# Fitting a Nanobody to UPF0102 Protein HY280_03645, Substitution by Substitution

The target is UPF0102 protein HY280_03645 from a Nitrospinota bacterium, and the binder is a nanobody of 115 residues. The structures and binding effects described here were all computed, not measured in a laboratory, and whether any of these designs really binds is unknown.

Target sequence: MFEFLKKFKQKALVYGKSSEKTAEKYLRKKGYKIVETNYRCKKGEIDIIALHKKYLVFCEVKARRNQTYGSALEAVTPSKIRKIRLTAEDYLLKKNLKDADCRFDVLTIDETPDGTRMELITNAF

Starting nanobody: QVQLVESGGGLVQAGGSLRLSCAASGFTSSPYNEAWYRQAPGKEREWVAAIDLIDGSLKYADSVKGRFTISRDNAKNTVYLQMNSLKPEDTAVYYCYVFADGFYWGQGTQVTVSA

Co-folded model of the target and the binder:
């Protein structure tokens, strides 16, 4: 735990994009420290990378019931899971963090006329 | 339509055992991850144990390792949580979670462990 957390303290530049500020605020309230957003490589993309307790967390953000998403918004396909895991491996190698304790979380955001509802599923896959 | 039905909760004395069951029906595809979560009064829901159905591995929260066992009966499409050496801090509503073509939750079953 100490070794990879020290690397993040030395290299952690938290920056966010405006499109995901709501998710970042929610995760910070839950004790997450945002390390990076929208990490991309040739194998895929990860929406949010964060620290929570002893874990390096790769978080997928799923918005529901808005006009931008179709019926498949409620599912993360096996292909998507595989891409997320491969992208996380790329991040670990690039950052020299192969010893990190990793976790994959899902944050769902359900925007209704009555307001925004969020559900955080830790260890979702 | 997908249904998850939990059973096996109840009142038990510390040191005792309970076996929770989660019967699943209505899935059109095989699950990718099956898990148990719990929520104690005044606390947030926390993950307890999981079966990763992509690679077959079992995972447990540190607080339950060595005491709880997650398992699956493929023929019955049922997930179990065997809880041994129960402690008062295990008192919570326990929820079955299935990740398949979506995210699915059971209604919860109460487990109460008396001192």
């Amino acid at each position: 735990m100490f070794e990879f957390l020290k690397k993040f303290k030395q290299k952690a530049l938290v920056y966010g994009k405006s499109s995901e500020k709501t998710a970042e605020k929610y995760l910070r309230k839950k004790g997450y420290k945002i390390v990076e957003t929208n990490y991309r490589c040739k194998k895929g993309e990860i929406d949010i990378i964060a620290l929570h307790k002893k874990y390096l967390v790769f978080c997928e953000v799923k918005a529901r019931r808005n006009q931008t998403y179709g019926s498949a918004l409620e599912a993360v396909t096996p292909s998507k899971i595989r891409k997320i895991r491969l992208t996380a491996e790329d991040y670990l190698l690039k950052k020299n963090l192969k010893d990190a304790d990793c976790r994959f979380d899902v944050l769902t955001i359900d925007e209704t006329p009555d307001g925004t509802r969020m559900e955080l599923i830790t260890n979702a896959f | 339509q997908v249904q998850l039905v939990e059973s096996g909760g109840g009142l038990v004395q510390a040191g005792g055992s309970l076996r929770l069951s989660c019967a699943a029906s209505g899935f059109t595809s095989s699950p990718y991850n099956e898990a148990w979560y719990r929520q104690a009064p005044g606390k947030e829901r926390e993950w307890v144990a999981a079966i990763d159905l992509i690679d077959g591995s079992l995972k447990y929260a540190d607080s339950v390792k060595g005491r709880f066992t997650i398992s699956r009966d493929n023929a019955k499409n049922t997930v179990y949580l065997q809880m041994n050496s129960l402690k008062p801090e295990d008192t919570a509503v326990y929820y079955c979670y299935v990740f398949a073509d979506g995210f699915y939750w059971g209604q919860g079953t109460q487990v109460t462990v008396s001192a």

Residues are numbered sequentially along each chain, not by an antibody scheme.

In the starting model, the nanobody's third loop, CDR3, lay against a largely greasy patch of the target. Its Phe103 packed against target strand residues Val106, Thr108 and Ile121, and its Phe99 against Val76, Ile81 and Phe125. Tyr97 bonded to the backbone of Ala124. In CDR1, Tyr32 rested on the target helix at Pro78 and Ile81, while Asn33 met the target's tail at Ala124 and Phe125. Asp52, in CDR2, paired with Arg85. Framework residues Glu44 and Arg45 added salt bridges to Lys30 and Glu119.

## Phe103Met

This single CDR3 substitution was predicted to impair binding severely, so the starting design remained the running best. Phe103 had packed against Val106, Thr108 and Ile121; with methionine, the model gave no reliable placement to compare. Methionine is also hydrophobic, so the likely loss is the broad, flat aromatic ring.

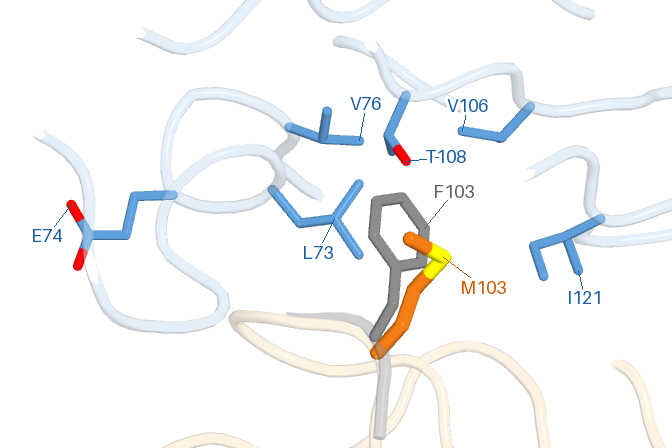
Phe103Met beside target residues Leu73, Glu74, Val76, Val106, Thr108 and Ile121, with the old side chain in gray, the new one in orange and the target's residues in blue. Only one of the repeated predictions is pictured each time, with dashes for its possible hydrogen bonds; the discussion ignores those that don't recur across predictions.

## Asp52Gly

Glycine at this CDR2 position was predicted to impair binding, though less drastically, and the running best was unchanged. Asp52 had formed a salt bridge with the target's Arg85. Glycine has no side chain with which to replace it, which probably contributed, but the mutant's pose was too uncertain to show what took its place.

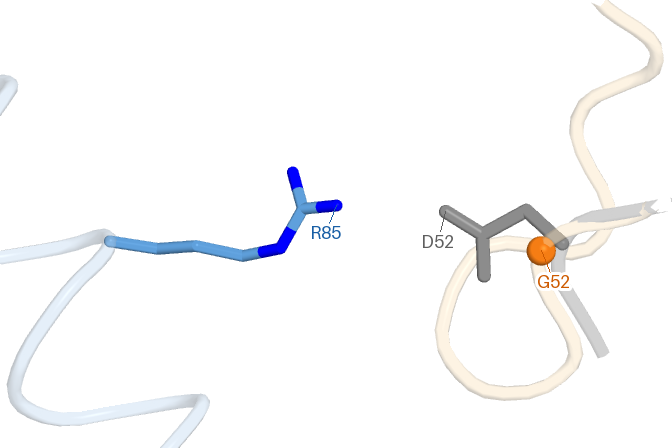
Asp52Gly near the target's Arg85.

## Tyr32Met and Phe99Pro

This pair, one substitution in CDR1 and one in CDR3, was predicted to leave binding about the same, and neither was kept. Met32 still covered Pro78 and Ile81 and also reached Arg82. Pro99 lost Phe99's packing on Val76, Ile81 and Phe125, only grazing Ala124. Elsewhere, the binder's Tyr37 gained a hydrogen bond to the backbone of Asn123. These gains may have offset the losses, but the pair cannot be separated.

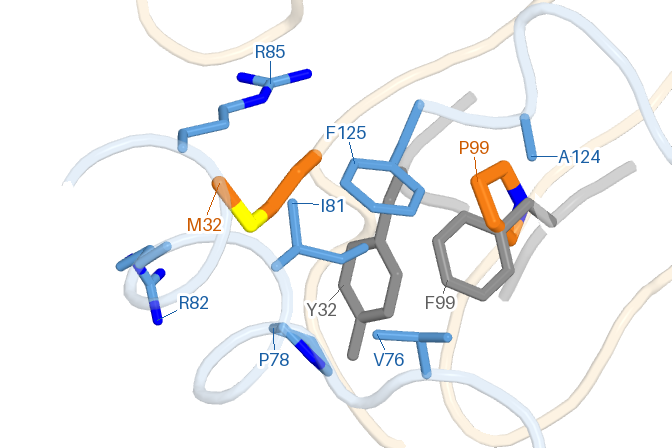
Tyr32Met and Phe99Pro with target residues Val76, Pro78, Ile81, Arg82, Arg85, Ala124 and Phe125.

## Tyr32Arg

Arginine at position 32 was also predicted to make little difference, and the running best stood. Its side chain kept the packing on Pro78 but gave up Ile81, while Tyr37 again gained a bond to the backbone of Asn123. Position 32 probably lies where a long side chain can be accommodated without being essential.

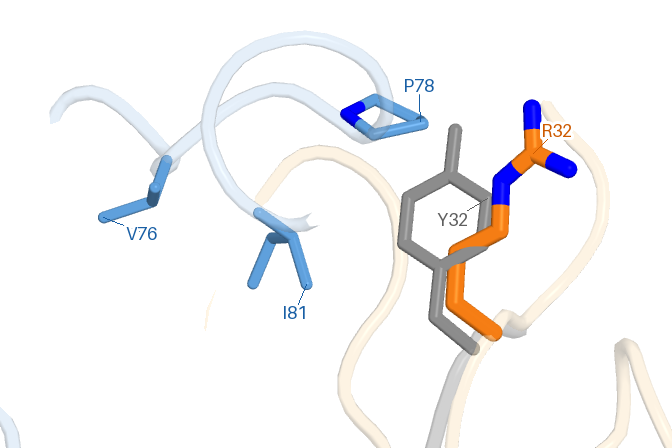
Tyr32Arg with target residues Val76, Pro78 and Ile81.

## Tyr32Trp and Asp101Ser

Together, these CDR1 and CDR3 substitutions were predicted to impair binding severely, and both were dropped. Tyr32 had packed on Pro78 and Ile81, whereas Asp101 had only brushed Glu74 and Ala75. The mutant yielded no dependable pose. Tryptophan's extra bulk may have been hard to fit beside the helix, but the serine could equally have mattered.

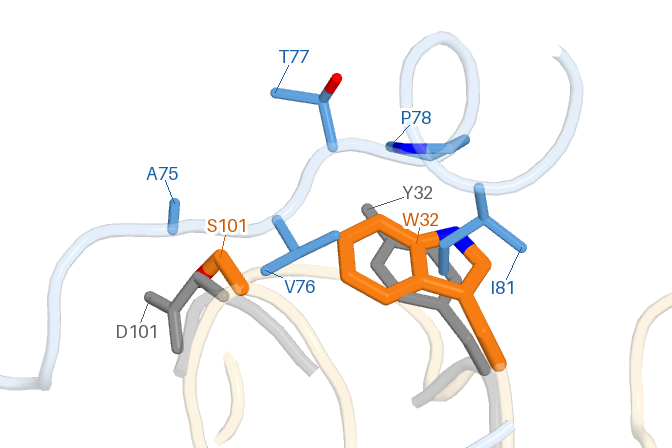
Tyr32Trp and Asp101Ser with target residues Ala75, Val76, Thr77, Pro78 and Ile81.

## Asn33Tyr

This lone CDR1 substitution was predicted to improve binding, and Tyr33 was carried forward in a new running best. Asn33 had bonded to the backbone of Ala124 and packed on Phe125. Tyr33 bonded instead to the backbone of Asn123 and packed on both Ala124 and Phe125. Tyr37 gained a bond to the Asn123 backbone as well. A larger aromatic side chain that can still form a hydrogen bond plausibly suits this tail.

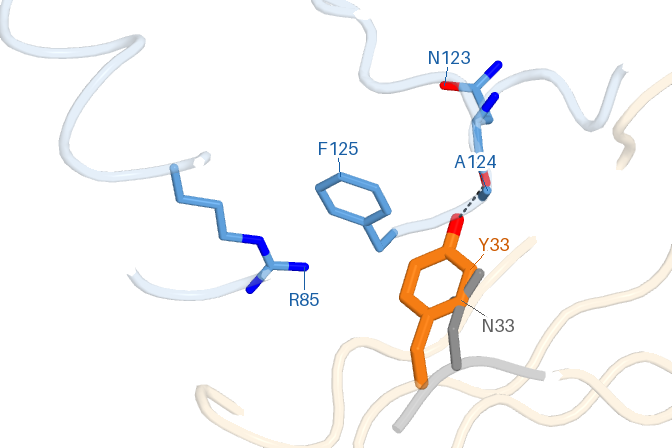
Asn33Tyr with target residues Arg85, Asn123, Ala124 and Phe125.

## Asp52Arg and Phe99Met

The next pair was predicted to improve binding again, and both Arg52 and Met99 joined the running best. At position 52, a salt bridge with Arg85 gave way to an arginine near that same positively charged residue, which would not by itself suggest a gain. At position 99, packing moved from Val76 and Ile81 to Ala75 and Phe125. Methionine's flexibility may have helped it settle there, but the contacts do not reveal which substitution mattered.

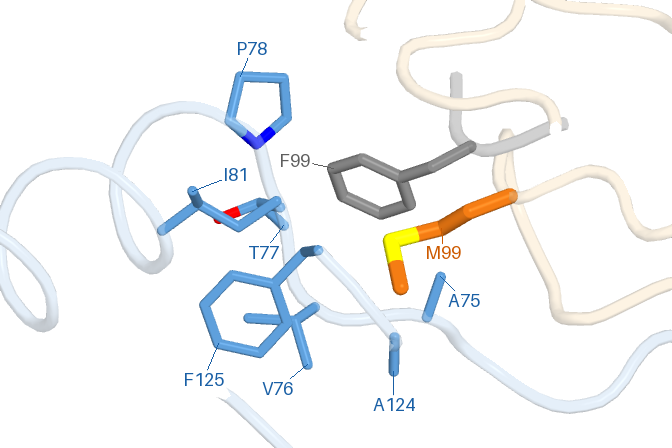
Phe99Met with target residues Ala75, Val76, Thr77, Pro78, Ile81, Ala124 and Phe125.

## Tyr97Gly and Phe103Ser

This CDR3 double mutant was predicted to impair binding severely and was set aside. Tyr97 had packed on Ile121 and bonded to the backbone of Ala124. Phe103 had packed across Leu73, Glu74, Ala75, Val106, Thr108 and Ile121, with a further bond between its backbone and that of Leu73. No trustworthy pose emerged for the mutant. Losing two aromatic side chains at once likely removed much of the hydrophobic contact, though their shares are unknown.

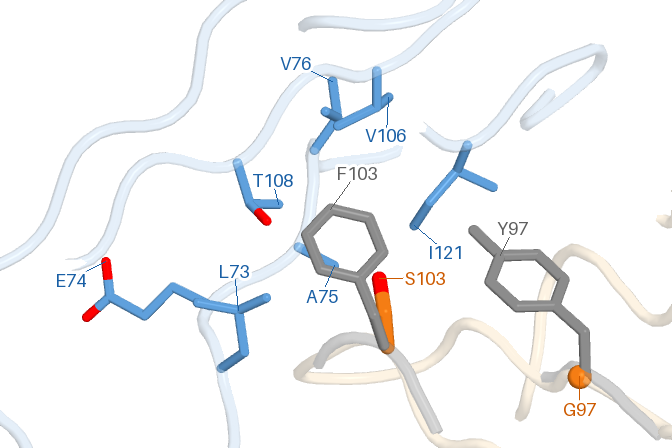
Tyr97Gly and Phe103Ser, with the mutant laid onto the earlier design's pose, near target residues Leu73, Glu74, Ala75, Val76, Val106, Thr108 and Ile121.

## Tyr33Gly

Cutting Tyr33 back to glycine was predicted to impair binding, so the tyrosine stayed. Its packing on Ala124 and Phe125 and its bond to the Asn123 backbone disappeared. Arg52 moved in, bonding to that backbone and packing on Phe125, but Tyr37 and Tyr97 each lost a hydrogen bond and Met99 lost Phe125. The missing side chain was probably only partly replaced by its neighbor.

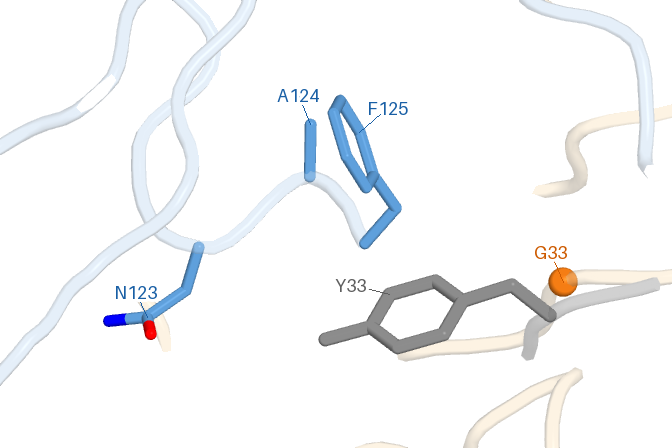
Tyr33Gly with target residues Asn123, Ala124 and Phe125.

## Tyr32Glu and Arg52Gln

These substitutions in CDR1 and CDR2 were predicted to impair binding as a pair, and neither was kept. Glu32 held on to Pro78, lost Thr77 and gained a salt bridge with Arg82. Gln52 made only light contact with Arg85 and Phe125. Met99 exchanged Phe125 for Ile81, and Phe103 lost Leu73. The added charge pair evidently did not compensate in the model, but the contacts do not say which substitution did the harm.

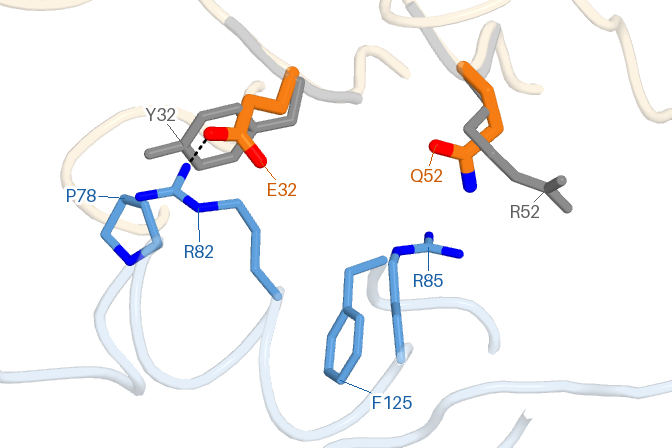
Tyr32Glu and Arg52Gln, with the old binder laid onto the new pose, near target residues Pro78, Arg82, Arg85 and Phe125.

## Tyr33Phe, Gly102Tyr, Phe103Ser and Tyr104Phe

This quadruple mutant was predicted to impair binding severely, leaving the running best as it was. Phe33 kept its packing on Ala124 and Phe125 but lost the hydrogen bond. Tyr102 gained packing on Ala72, Leu73 and Glu74, and Glu44 gained some on Lys30. Phe104 merely skimmed Ala72, where Tyr104 had packed. Ser103 retained the backbone bond with Leu73 but none of phenylalanine's packing. Tyr97 also lost its bond to Ala124, and Met99 lost Phe125. The small, polar serine is a plausible contributor, though four substitutions changed together.

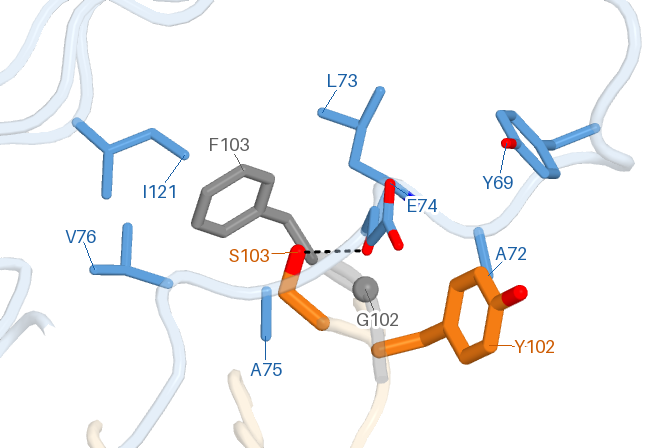
Phe103Ser and Gly102Tyr with target residues Tyr69, Ala72, Leu73, Glu74, Ala75, Val76 and Ile121.

## Tyr33Asn and Gly102Lys

Asparagine in CDR1 with lysine in CDR3 was predicted to bind about as well as the running best, which was retained. Asn33 bonded to the Ala124 backbone but lost tyrosine's packing. Lys102 packed on Ala72. Arg52 gained a bond to the Asn123 backbone and packing on Phe125, Ile54 gained Ile81, and Phe103 lost Leu73. The new contacts may have balanced the lost ones, so the advantage of tyrosine over asparagine could depend on its surroundings.

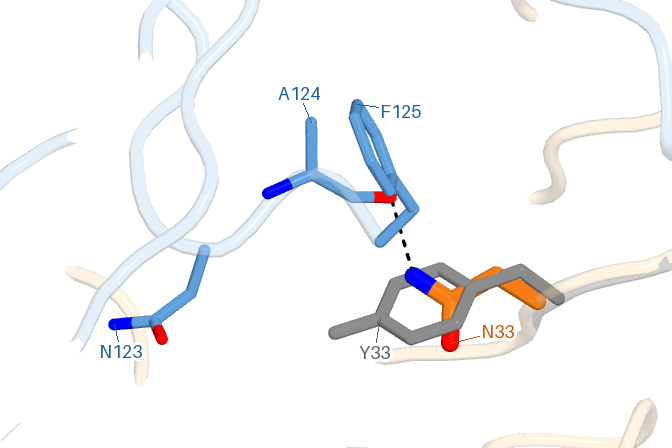
Tyr33Asn with target residues Asn123, Ala124 and Phe125.

## Tyr97Ile and Ala100Ser

This CDR3 pair was predicted to impair binding severely, and neither substitution was adopted. Tyr97 had packed on Ile121 and bonded to the backbone of Ala124; Ala100 had only brushed Ala75. The modelled interface was no longer dependable. Isoleucine is hydrophobic but cannot make tyrosine's side-chain hydrogen bond, a likely handicap, although Ser100 may have contributed.

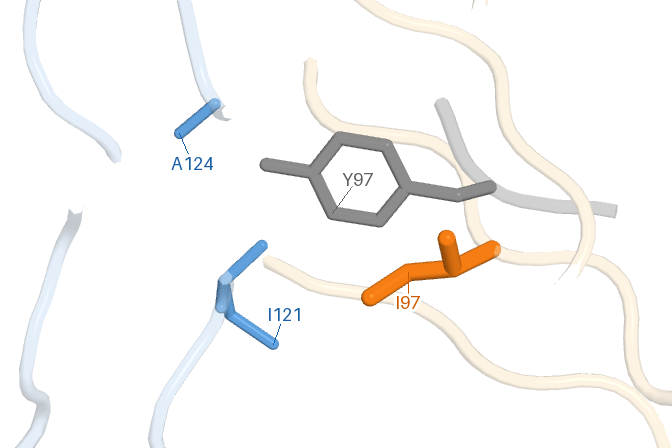
Tyr97Ile with target residues Ile121 and Ala124.

## Ser29Val, Tyr32Ile, Ile54Asp and Gly102Trp

Together, these four substitutions were predicted to improve binding, and all were carried into the new running best. Ile32 kept Thr77 and Pro78 and added Ile81. Trp102 packed on Lys62 and Arg64, where glycine had only grazed Leu73, Glu74 and Ala75. Met99 gained Val76 and Ile81, and Asp101 formed a backbone-to-backbone bond with Val76. Phe103 gave up Leu73 and Ala75. Val29 had no steady target contact, nor did Asp54. Added hydrophobic and aromatic surface may explain the gain, but no single substitution can claim it.

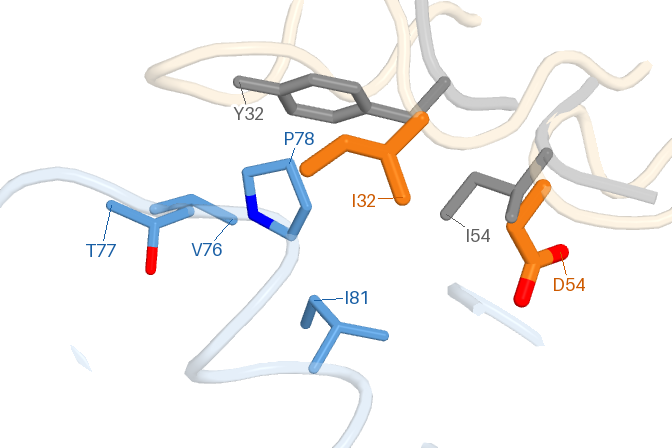
Tyr32Ile and Ile54Asp with target residues Val76, Thr77, Pro78 and Ile81.

## Ile32His, Arg52Gln, Asp101Leu and Trp102Arg

This combination was predicted to impair binding and was not kept. His32 bonded to the Val76 backbone but packed only on Pro78. Gln52 lost Arg52's packing on Arg85. Leu101's backbone bonded to that of Ala75 instead of Val76. Arg102 left Lys62 and Arg64 for Ala72, perhaps because all three are positively charged. Met99 and Phe103 gained Ala75 but lost Ile81 and Lys62 respectively, and Tyr97 lost Ala124. The individual effects remain entangled.

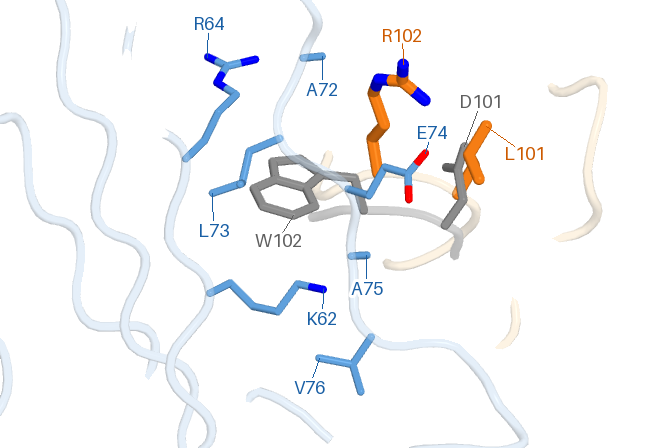
Trp102Arg and Asp101Leu with target residues Lys62, Arg64, Ala72, Leu73, Glu74, Ala75 and Val76.

## Ile32Val, Tyr33Phe, Arg52Tyr and Asp101Leu

These four were predicted to impair binding severely, and the running best held. They altered Ile32's packing on Thr77, Pro78 and Ile81, Tyr33's contacts with the target's tail, Arg52's packing on Arg85 and Asp101's backbone bond with Val76. No credible pose resulted. Phe33 cannot make tyrosine's side-chain hydrogen bond, one possible factor among four.

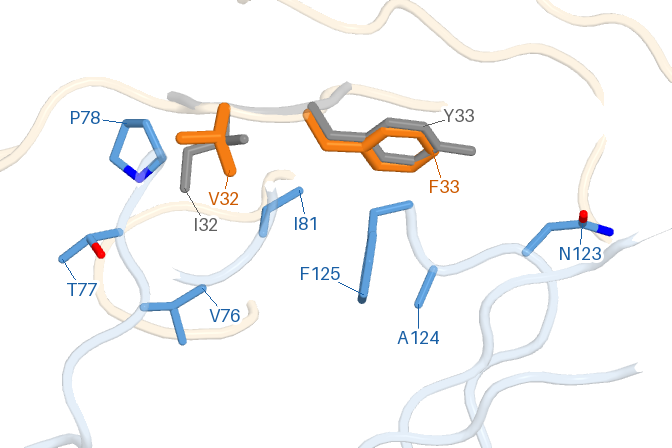
Ile32Val and Tyr33Phe with target residues Val76, Thr77, Pro78, Ile81, Asn123, Ala124 and Phe125.

## Tyr33Trp, Met99Val, Ala100Val and Trp102Asp

This mutant was predicted to impair binding, so none of its substitutions advanced. Trp33 kept tyrosine's contacts and added packing on Asn123. Asp102 exchanged packing on Lys62 and Arg64 for a salt bridge with Lys62. Asp54 paired with Arg85, and Lys59 bonded to Asn123. Against that, Val99 only lightly touched Val76, Ile81 and Ala124, Val100 shifted its slight contact from Val76 to Pro78, Ile32 lost Thr77, and Trp105 lost its bond to Glu119. Valine's shorter side chain may have cost useful packing, but the causes cannot be separated.

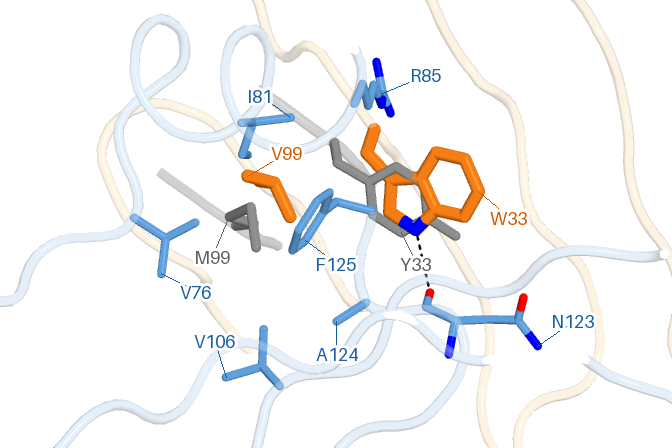
Tyr33Trp and Met99Val with target residues Val76, Ile81, Arg85, Val106, Asn123, Ala124 and Phe125.

## Tyr33Trp

Made alone, tryptophan at position 33 was predicted to impair binding severely, and Tyr33 was retained. The contacts do not explain this: Trp33 kept the bond to the Asn123 backbone and the packing on Ala124 and Phe125, and added Asn123. Lys59 gained a bond to Asn123, while Ile32 lost Thr77 and Trp102 exchanged Lys62 for Val76. Tryptophan's greater bulk may carry a cost that the contacts do not show.

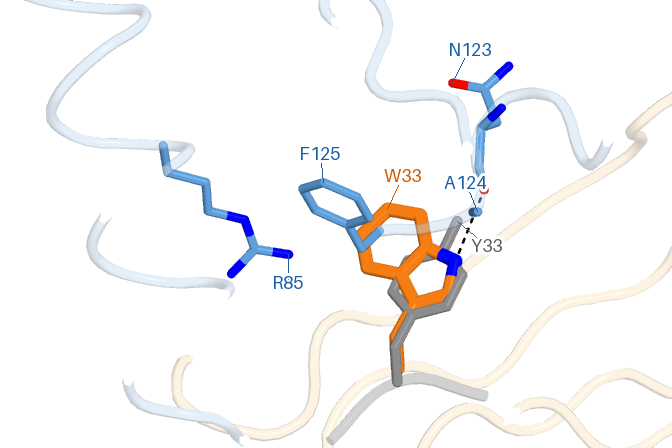
Tyr33Trp with target residues Arg85, Asn123, Ala124 and Phe125.

## The overall best design

The best design was the one carrying Ser29Val, Tyr32Ile, Asn33Tyr, Asp52Arg, Ile54Asp, Phe99Met and Gly102Trp. It was predicted to bind far better than the starting nanobody, with a confident modelled interface.

Final nanobody: QVQLVESGGGLVQAGGSLRLSCAASGFTVSPIYEAWYRQAPGKEREWVAAIRLDDGSLKYADSVKGRFTISRDNAKNTVYLQMNSLKPEDTAVYYCYVMADWFYWGQGTQVTVSA

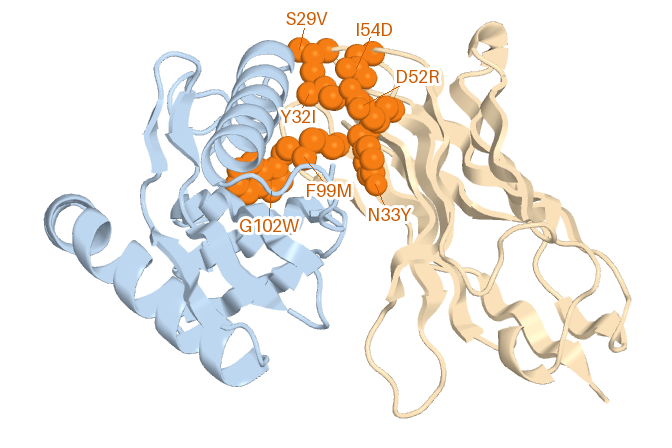
The whole final complex, with the target in pale blue, the binder in pale orange and the side chains that differ from the start as orange spheres.

## What this target wants from a binder

The predictions favor an aromatic CDR3 core against the target's hydrophobic surface. Phe103 is the clearest case: methionine alone was severely unfavorable, and serine appeared only in severely impaired combinations. Tyr97 also looks worth keeping for its packing on Ile121 and Ala124 and its bond to the Ala124 backbone, although its replacements were never tested alone.

At the target's tail, the predictions favor tyrosine at position 33, where it combines packing with a hydrogen bond. Glycine and tryptophan were each unfavorable alone. Asparagine is less settled, since it held its own when paired with Lys102.

Beside Pro78 and Ile81, position 32 is more forgiving. Isoleucine belongs to the best design, but arginine alone, and methionine in a pair, were about neutral earlier on. Met99 suits the neighboring hydrophobic patch, though its benefit was never isolated. Trp102 can cover Lys62 and Arg64; the combinations that replaced it with arginine or aspartate fared worse in the model.

Position 52 favors a side chain over none. Arginine is the current choice despite lying near Arg85, so charge pairing alone is a poor guide there. Asp101 is a cautious keep for its backbone bond with Val76. The framework contacts, including Glu44 with Lys30 and Arg45 with Glu119, were never varied, so their importance remains an expectation.

Overall, the predictions advise against shrinking the aromatic core, adding bulk at position 33, or assuming that a new salt bridge will repay lost packing.